Target, isopentenyl-diphosphate delta-isomerase from a Flavobacteriales bacterium (possibly one domain of it): MANSEIQVILVDEKDQQIGLLEKMKAHELGVLHRAFSIFLFNDEGQMLIHRRADDKYHSGGLWTNACCSHPFENEKIENAAHRRLKEELGIESELTKAFDFIYKAKLENGLEEHEYDHVLLGNHNGPVYPDLSEVAEWKFADLAWIDQRTTQSPHEFTPWFIIALPKVLSFLKSKQLQQ
Starting design, a 75-residue minibinder: RERERERERERLYRILTRAFIDAPPEVVSDVFYILDNLDNLNEAAEEYKEKGNEESYEFVKKVLEEAKEEGLSIV

Predicted complex (target, then binder):
Amino acid sequence: MANSEIQVILVDEKDQQIGLLEKMKAHELGVLHRAFSIFLFNDEGQMLIHRRADDKYHSGGLWTNACCSHPFENEKIENAAHRRLKEELGIESELTKAFDFIYKAKLENGLEEHEYDHVLLGNHNGPVYPDLSEVAEWKFADLAWIDQRTTQSPHEFTPWFIIALPKVLSFLKSKQLQQ
Amino acid sequence: RERERERERERLYRILTRAFIDAPPEVVSDVFYILDNLDNLNEAAEEYKEKGNEESYEFVKKVLEEAKEEGLSIV
Repeated sequence: MANSEIQVILVDEKDQQIGLLEKMKAHELGVLHRAFSIFLFNDEGQMLIHRRADDKYHSGGLWTNACCSHPFENEKIENAAHRRLKEELGIESELTKAFDFIYKAKLENGLEEHEYDHVLLGNHNGPVYPDLSEVAEWKFADLAWIDQRTTQSPHEFTPWFIIALPKVLSFLKSKQLQQ
Repeated sequence: RERERERERERLYRILTRAFIDAPPEVVSDVFYILDNLDNLNEAAEEYKEKGNEESYEFVKKVLEEAKEEGLSIV
């Protein structure tokens, strides 16, 4: 309901805009739309994760990466990512595009994610100042803890986090070998 | 025995999630169904085959073969 008038950018498989659609309708129809995911790490190598507010229209109460959202029409991904990071977590971070991928995931209540997802990485130390209507809690978690927890209790995490996590970790490993 | 099956499920989970890097769309869409049925991945593969989804069938079969090569008995 709160997001029913927000539009998402419909795209083809090459991320070229082909239309606009109301966000809720896009999830009801499972149509491909542009999105981004932000993963943040601190200097100790811990990942910032948050538990979604319990009353979100899907996946409430589940743990996920720092931020997932959508650009407005004519908004560059980088600008949308910085805007949403500030709105949702009250922080700013220098973000670098890592990769993108398309995924589809079934959600509860007949909803479906179908996203051309741009993955951005960044660094943040210290606290966050979350919008409590969107974020129930947050923490920096060791990667070993995340690995153990996702293995033992994958349903405590969003489906896109389960799918994206190995891709992000693989990307980070490849960047370390380049450096 | 029950502890051994738990350890084998965790090992299979790790094989599967590493493979998710290149998983077909239907497998990704079914992620929690697949994760809830680790003891029965052969049945999941056969369902894909019955639907004519050869790409997803082959993906699950590759995971099962890797698990057998690692000595997992639950597959």

Every structure and every binding effect described here is calculated; none has been measured in a laboratory.

## E26S with S29D

What happens when two neighbors on the binder's helix 2 change together, E26S and S29D? In the starting design, which is the first current lead, E26 has no steady contact with the target. S29 lies against the target's K104, and its backbone hydrogen-bonds with the backbones of K104 and K106.

The pair is predicted to destabilize the complex by a large margin, so the starting design stays in the lead. The model finds no reliable placement for this variant, so there are no new contacts to read. Aspartate's negative charge should suit two lysines, so charge alone does not explain the fall, and the two substitutions cannot be judged separately.

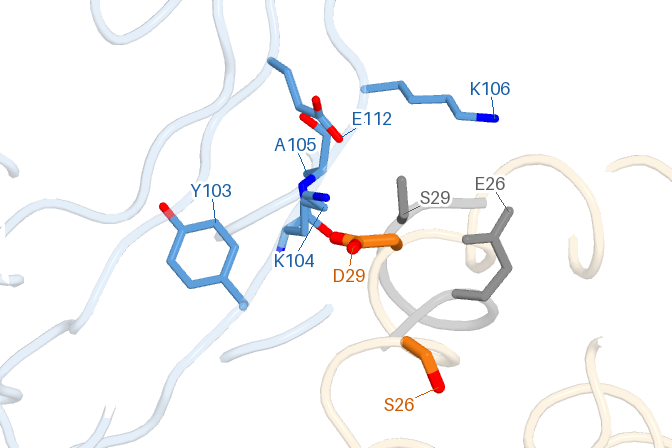
Close-up of E26S and S29D laid onto the earlier design's pose, with the old side chains gray, the new ones orange, and target residues including K104 and K106 blue. The close-ups each come from a single predicted structure, whose polar contacts are dashed; the text goes by what most predictions agree on, which may be fewer bonds.

## V28L

Does a longer greasy side chain suit position 28, on helix 2? The substitution is V28L, and V28 rests on the target's I163.

Predicted affinity rises sharply, and V28L is carried forward in the new current lead. L28 still covers I163 and now reaches the target's Y103 as well. Nearby, the binder's P25 gains contacts with I102, Y103 and K104. The likely reason is size: leucine offers more hydrophobic surface than valine.

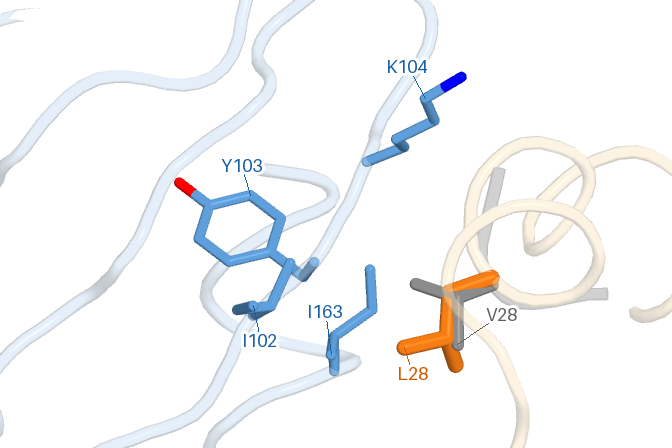
Close-up of V28L beside target residues I102, Y103, K104 and I163.

## R14Y

Can an aromatic ring replace a positive charge on helix 1? The substitution is R14Y. In the current lead, R14 forms a salt bridge with the target's D147.

The design ranks far worse in the predictions, and the lead does not change. Y14 only grazes the target's T151, and the binder's E10 loses its own contact with that threonine. Tyrosine carries no positive charge to pair with D147, which probably accounts for much of the loss.

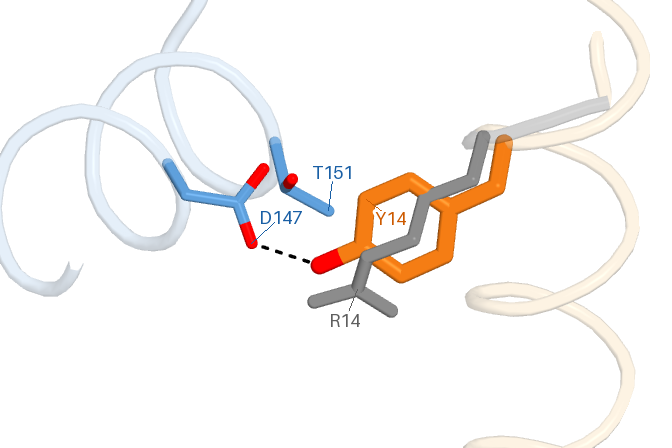
Close-up of R14Y beside target residues D147 and T151.

## E10N with R14K

What if position 14 keeps its charge but changes its shape, while position 10, also on helix 1, loses its charge? The substitutions are E10N and R14K. E10 sits against the target's T151, and R14 holds the salt bridge to D147.

Together they are predicted to stabilize the complex strongly, and both are carried forward in the new current lead. N10 still touches T151, and K14 still pairs with D147. Elsewhere, the binder's F20 gains a contact with the target's P166, while L28 lets go of Y103. Lysine keeps the positive charge that D147 appears to favor, but that explains only what is preserved, not the gain. The contributions of the two substitutions are not separated here.

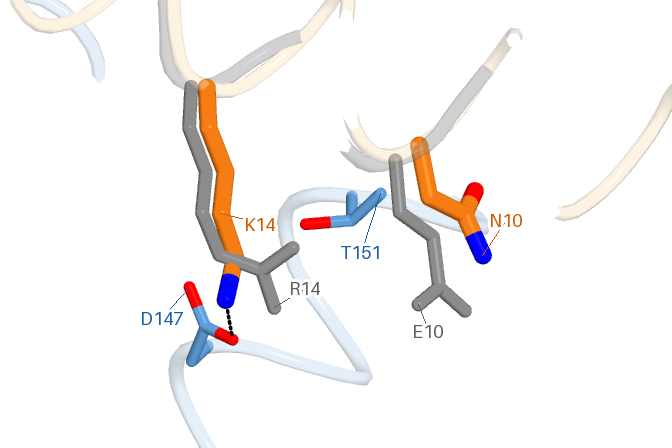
Close-up of E10N and R14K beside target residues D147 and T151.

## K14L

Would a purely hydrophobic side chain do at position 14? The substitution is K14L, replacing the lysine that now forms the salt bridge with D147.

This change is expected to hurt binding badly, and the current lead is kept. The modelled complex has no dependable arrangement, so L14 cannot be assigned any contact. Leucine is uncharged, and leaving the acidic D147 without its partner is a plausible cause.

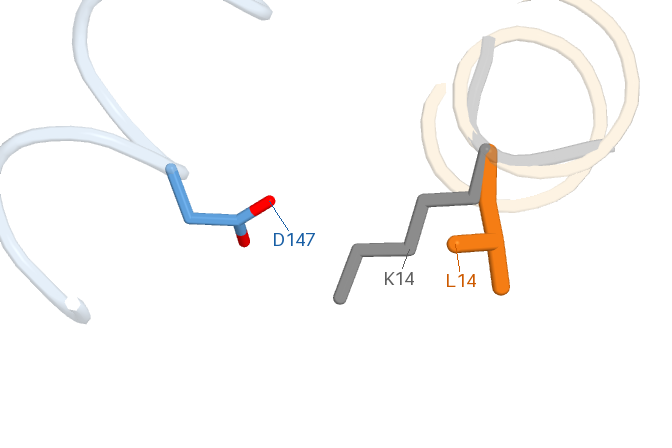
Close-up of K14L laid onto the earlier design's pose, beside target residue D147.

## I21V with L28I

How much does the exact shape of the hydrophobic residues matter? This design combines I21V, at the end of helix 1, with L28I on helix 2. I21 rests on the target's P166 and K167, and its backbone hydrogen-bonds to K167. L28 covers I163.

Predicted affinity falls steeply, and neither substitution is kept. No trustworthy pose emerges, so what V21 and I28 would touch is unknown. Valine is smaller than isoleucine and may cover P166 and K167 less well, but with both positions altered, the blame cannot be assigned.

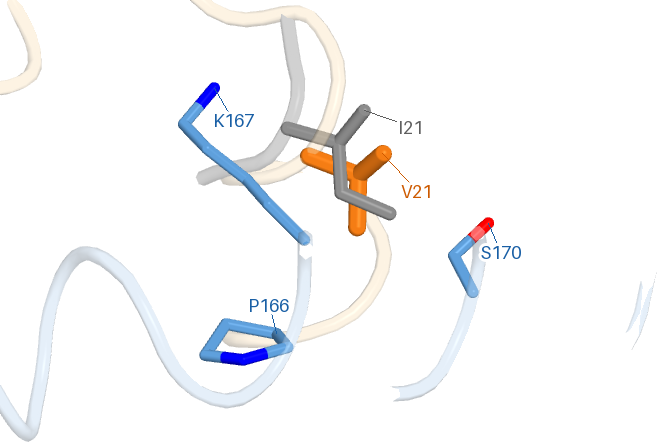
Close-up of I21V beside target residues P166, K167 and S170.

## K14Q

Is a polar side chain enough at position 14 if it has no charge? The substitution is K14Q, and it again replaces the partner of D147.

The answer from the model is a much lower predicted affinity, which leaves the current lead in place. Q14 makes no lasting contact with the target. N10 loses T151, F20 loses P166, and the backbone of S29 loses its hydrogen bond with K106, although L28 regains Y103. Glutamine is polar but neutral, so it cannot form the salt bridge, and this is the likeliest root of the drop.

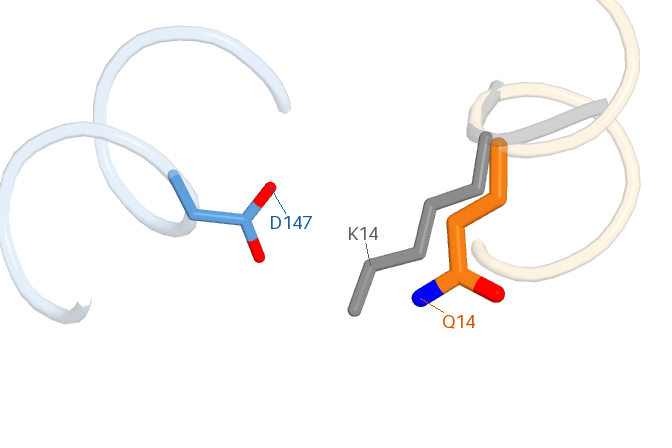
Close-up of K14Q beside target residue D147.

## Y13S with E26Q

What do the tyrosine on helix 1 and the glutamate on helix 2 contribute? The substitutions are Y13S and E26Q. The side chain of Y13 hydrogen-bonds to the backbone of the target's T150 and lies against T150 and T151. In the current lead, E26 rests on K104.

The pair is predicted to destabilize the complex severely, and the lead stands. The binder cannot be placed with confidence, so its new contacts remain unknown. Serine is far smaller than tyrosine and would probably leave much of the surface at T150 and T151 uncovered. E26Q may also contribute.

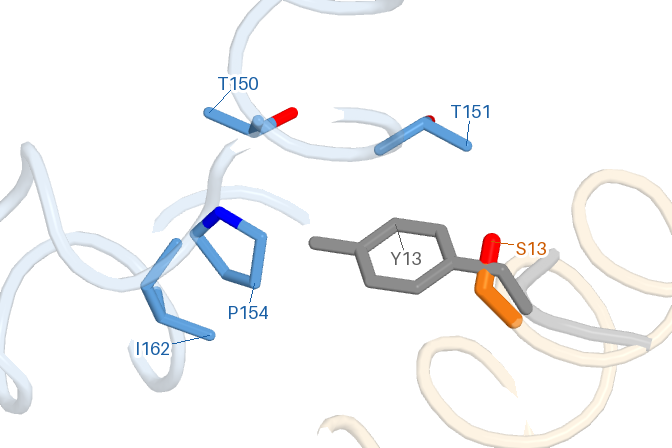
Close-up of Y13S laid onto the earlier design's pose, beside target residues T150, T151, P154 and I162.

## Y13H with S29F

Could a different ring serve at position 13, and a large one at position 29? The substitutions are Y13H and S29F. Y13 has the T150 and T151 contacts just described. S29 touches K104, and its backbone bonds with those of K104 and K106.

This design ranks far worse by prediction, so nothing is carried forward. Once more the calculation gives no settled pose. Phenylalanine is much bulkier than serine and may not fit where S29 lies close to K104, though the histidine could be equally responsible.

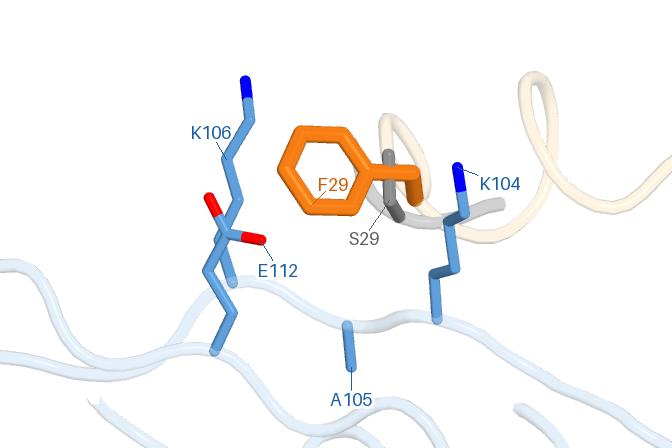
Close-up of S29F beside target residues K104, A105, K106 and E112.

## K14R with T17S

Does arginine work at position 14 in the current lead, with a slightly smaller residue one turn along helix 1? The substitutions are K14R and T17S. K14 pairs with D147, while T17 just brushes P166.

Predicted affinity is much lower, and the current lead remains. Yet R14 keeps the salt bridge, and S17 brushes P166 just as T17 did. L28 gains Y103, while F20 loses P166. Charge is preserved, so it cannot explain the result; the lost F20 contact may be part of the story.

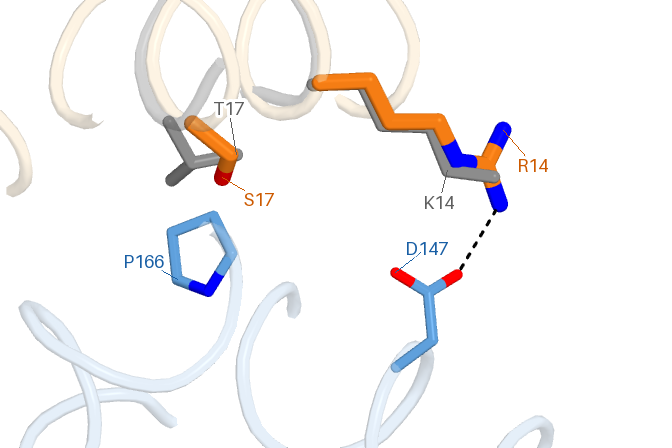
Close-up of K14R and T17S beside target residues D147 and P166.

## F20I with V31N

What if an aromatic residue and a greasy one are replaced together? The substitutions are F20I on helix 1 and V31N on helix 2. F20 sits against P166, and the binder's V31 covers I163.

The combination is expected to hurt binding greatly, and the lead is retained. The binder now sits differently on the target: I20 touches the target's L29 and V31, and the side chain of N31 hydrogen-bonds to the backbone of the target's L29. Asparagine is polar, so it is probably a poor match for hydrophobic I163, but the share of each substitution is unknown.

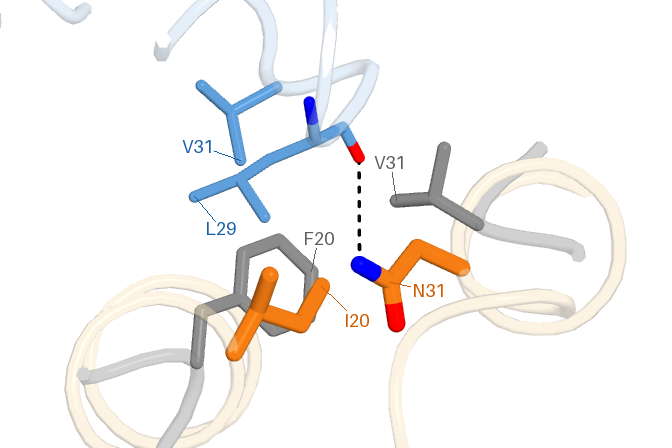
Close-up of F20I and V31N, with the old binder laid onto the new pose, beside the target's L29 and V31.

## K14R

What does arginine do at position 14 when nothing else changes? The substitution is K14R alone, at the residue paired with D147.

It ranks far worse in the predictions, so lysine stays. The contacts match those seen when T17S was also present: the salt bridge holds, L28 gains Y103, and F20 loses P166. Arginine is therefore enough to cause a large predicted drop without T17S. Both side chains are positively charged, so the preference must rest on something other than charge, and the contacts do not say what.

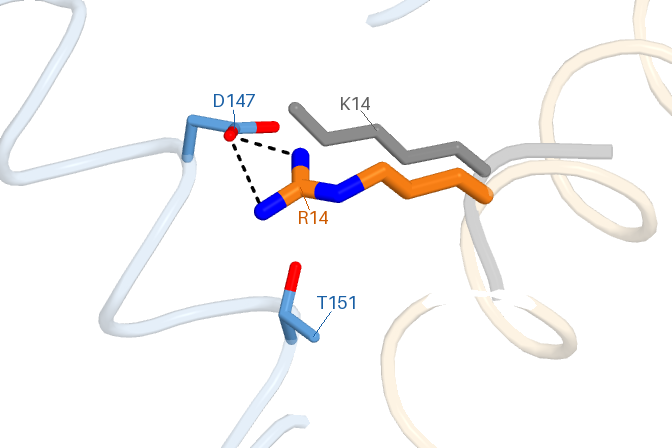
Close-up of K14R beside target residues D147 and T151.

## E26D

Can a shorter acid do the work of E26? The substitution is E26D, and E26 rests on the target's K104.

Predicted affinity falls, clearly but less drastically than in many other designs here, and E26 is kept. D26 actually forms a salt bridge with K104, while F20 loses its contact with P166. The new charge pair evidently does not make up for whatever is lost. Aspartate's shorter side chain may be the reason, but the contacts leave this open.

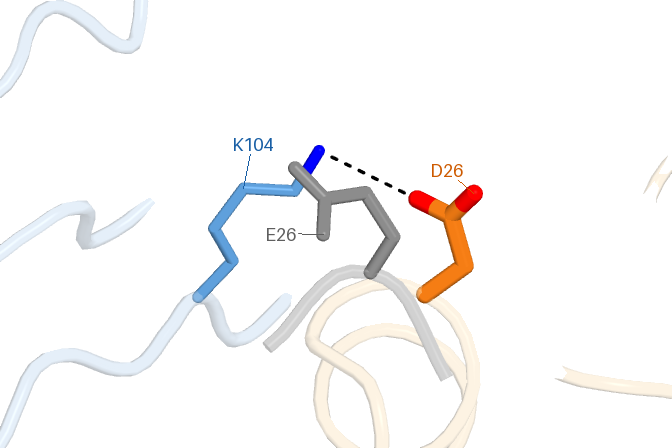
Close-up of E26D beside target residue K104.

## I21K with E26I

What if a greasy residue becomes charged and a charged one becomes greasy? The substitutions are I21K and E26I. I21 covers P166 and K167, with its backbone bonded to K167, while E26 rests on K104.

The exchange is predicted to destabilize the complex heavily, and the current lead holds. No credible pose is found to show new contacts. A lysine at position 21 would bring a positive charge close to the target's own K167, a likely source of repulsion, though E26I may share the blame.

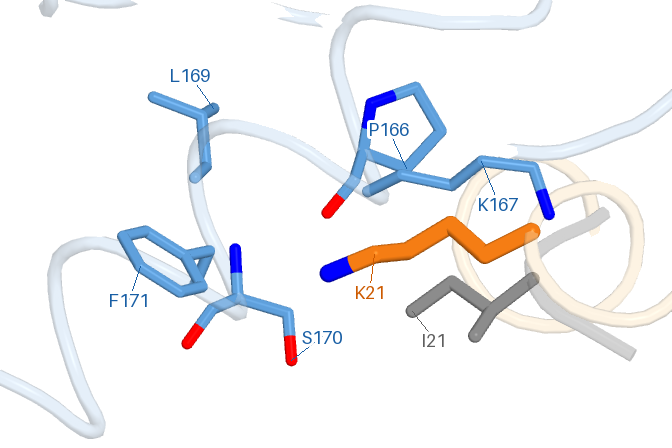
Close-up of I21K laid onto the earlier design's pose, beside target residues including P166, K167 and S170.

## Y13F

Is it the ring of Y13 that matters, or its hydroxyl? The substitution is Y13F, which keeps the ring but removes the group that can hydrogen-bond to the backbone of T150.

Predicted affinity is far lower, and tyrosine stays. F13 still covers T150 and T151 and even adds P154. The backbone of F20 gains a hydrogen bond to K167, and L28 gains Y103, but E26 loses K104 and the backbone of S29 loses K106. The missing hydrogen bond to T150 is the most likely cause, since the ring's contacts survive.

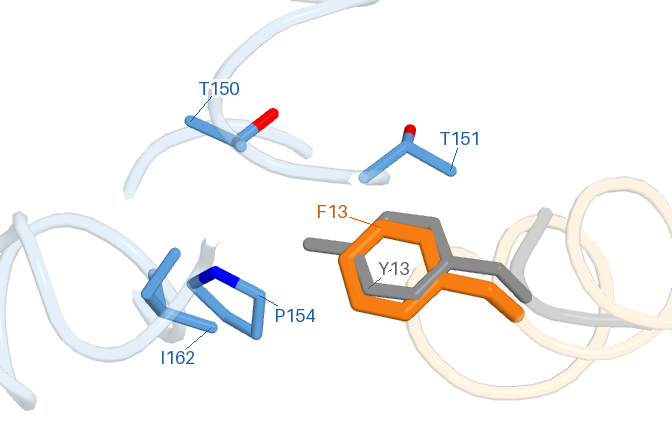
Close-up of Y13F beside target residues T150, T151, P154 and I162.

## What does this target want from a binder?

The best design overall is the one that carries V28L, E10N and R14K, and its predicted affinity is far higher than that of the starting design.

Final design: RERERERERNRLYKILTRAFIDAPPEVLSDVFYILDNLDNLNEAAEEYKEKGNEESYEFVKKVLEEAKEEGLSIV

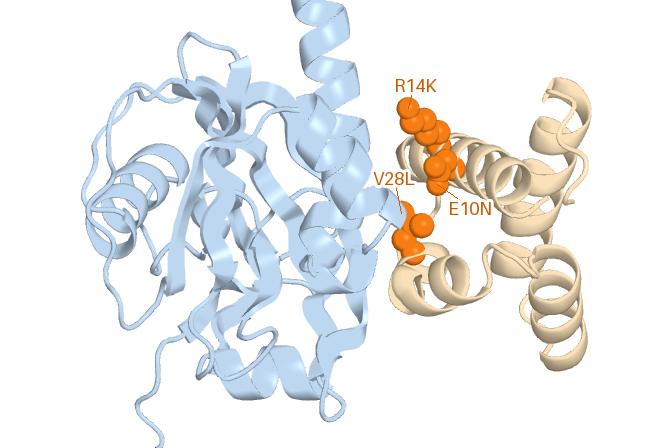
The whole final complex, with the target pale blue, the binder pale orange, and the side chains that differ from the start shown as orange spheres.

On helix 1, the predictions favor lysine at position 14, facing D147. Uncharged replacements all fare much worse, and arginine does too despite keeping the salt bridge, so a positive charge looks necessary but not sufficient. Position 13 favors tyrosine, which offers both a ring and a hydroxyl near T150 and T151. Asparagine at position 10 is acceptable beside T151, but its own effect was never isolated.

On helix 2, leucine at position 28 is favored over valine against I163. Its extra contact with Y103 is no reliable sign of success, because it also appears in several designs that rank worse. Glutamate is favored over aspartate at position 26, near K104.

Other lessons are less certain because the substitutions came in pairs. Hydrophobic residues seem to suit positions 20, 21 and 31, near P166, K167 and I163, and a small serine seems to suit position 29 beside K104. F32 and L35, which cover P154 and its surroundings, and D30 and D36, which pair with K106 and H155, were never varied, so keeping them is the cautious choice.

What the predictions advise against is removing the charge at position 14, losing the hydroxyl at position 13, and trusting a new contact or salt bridge to make up for a disturbed neighbor.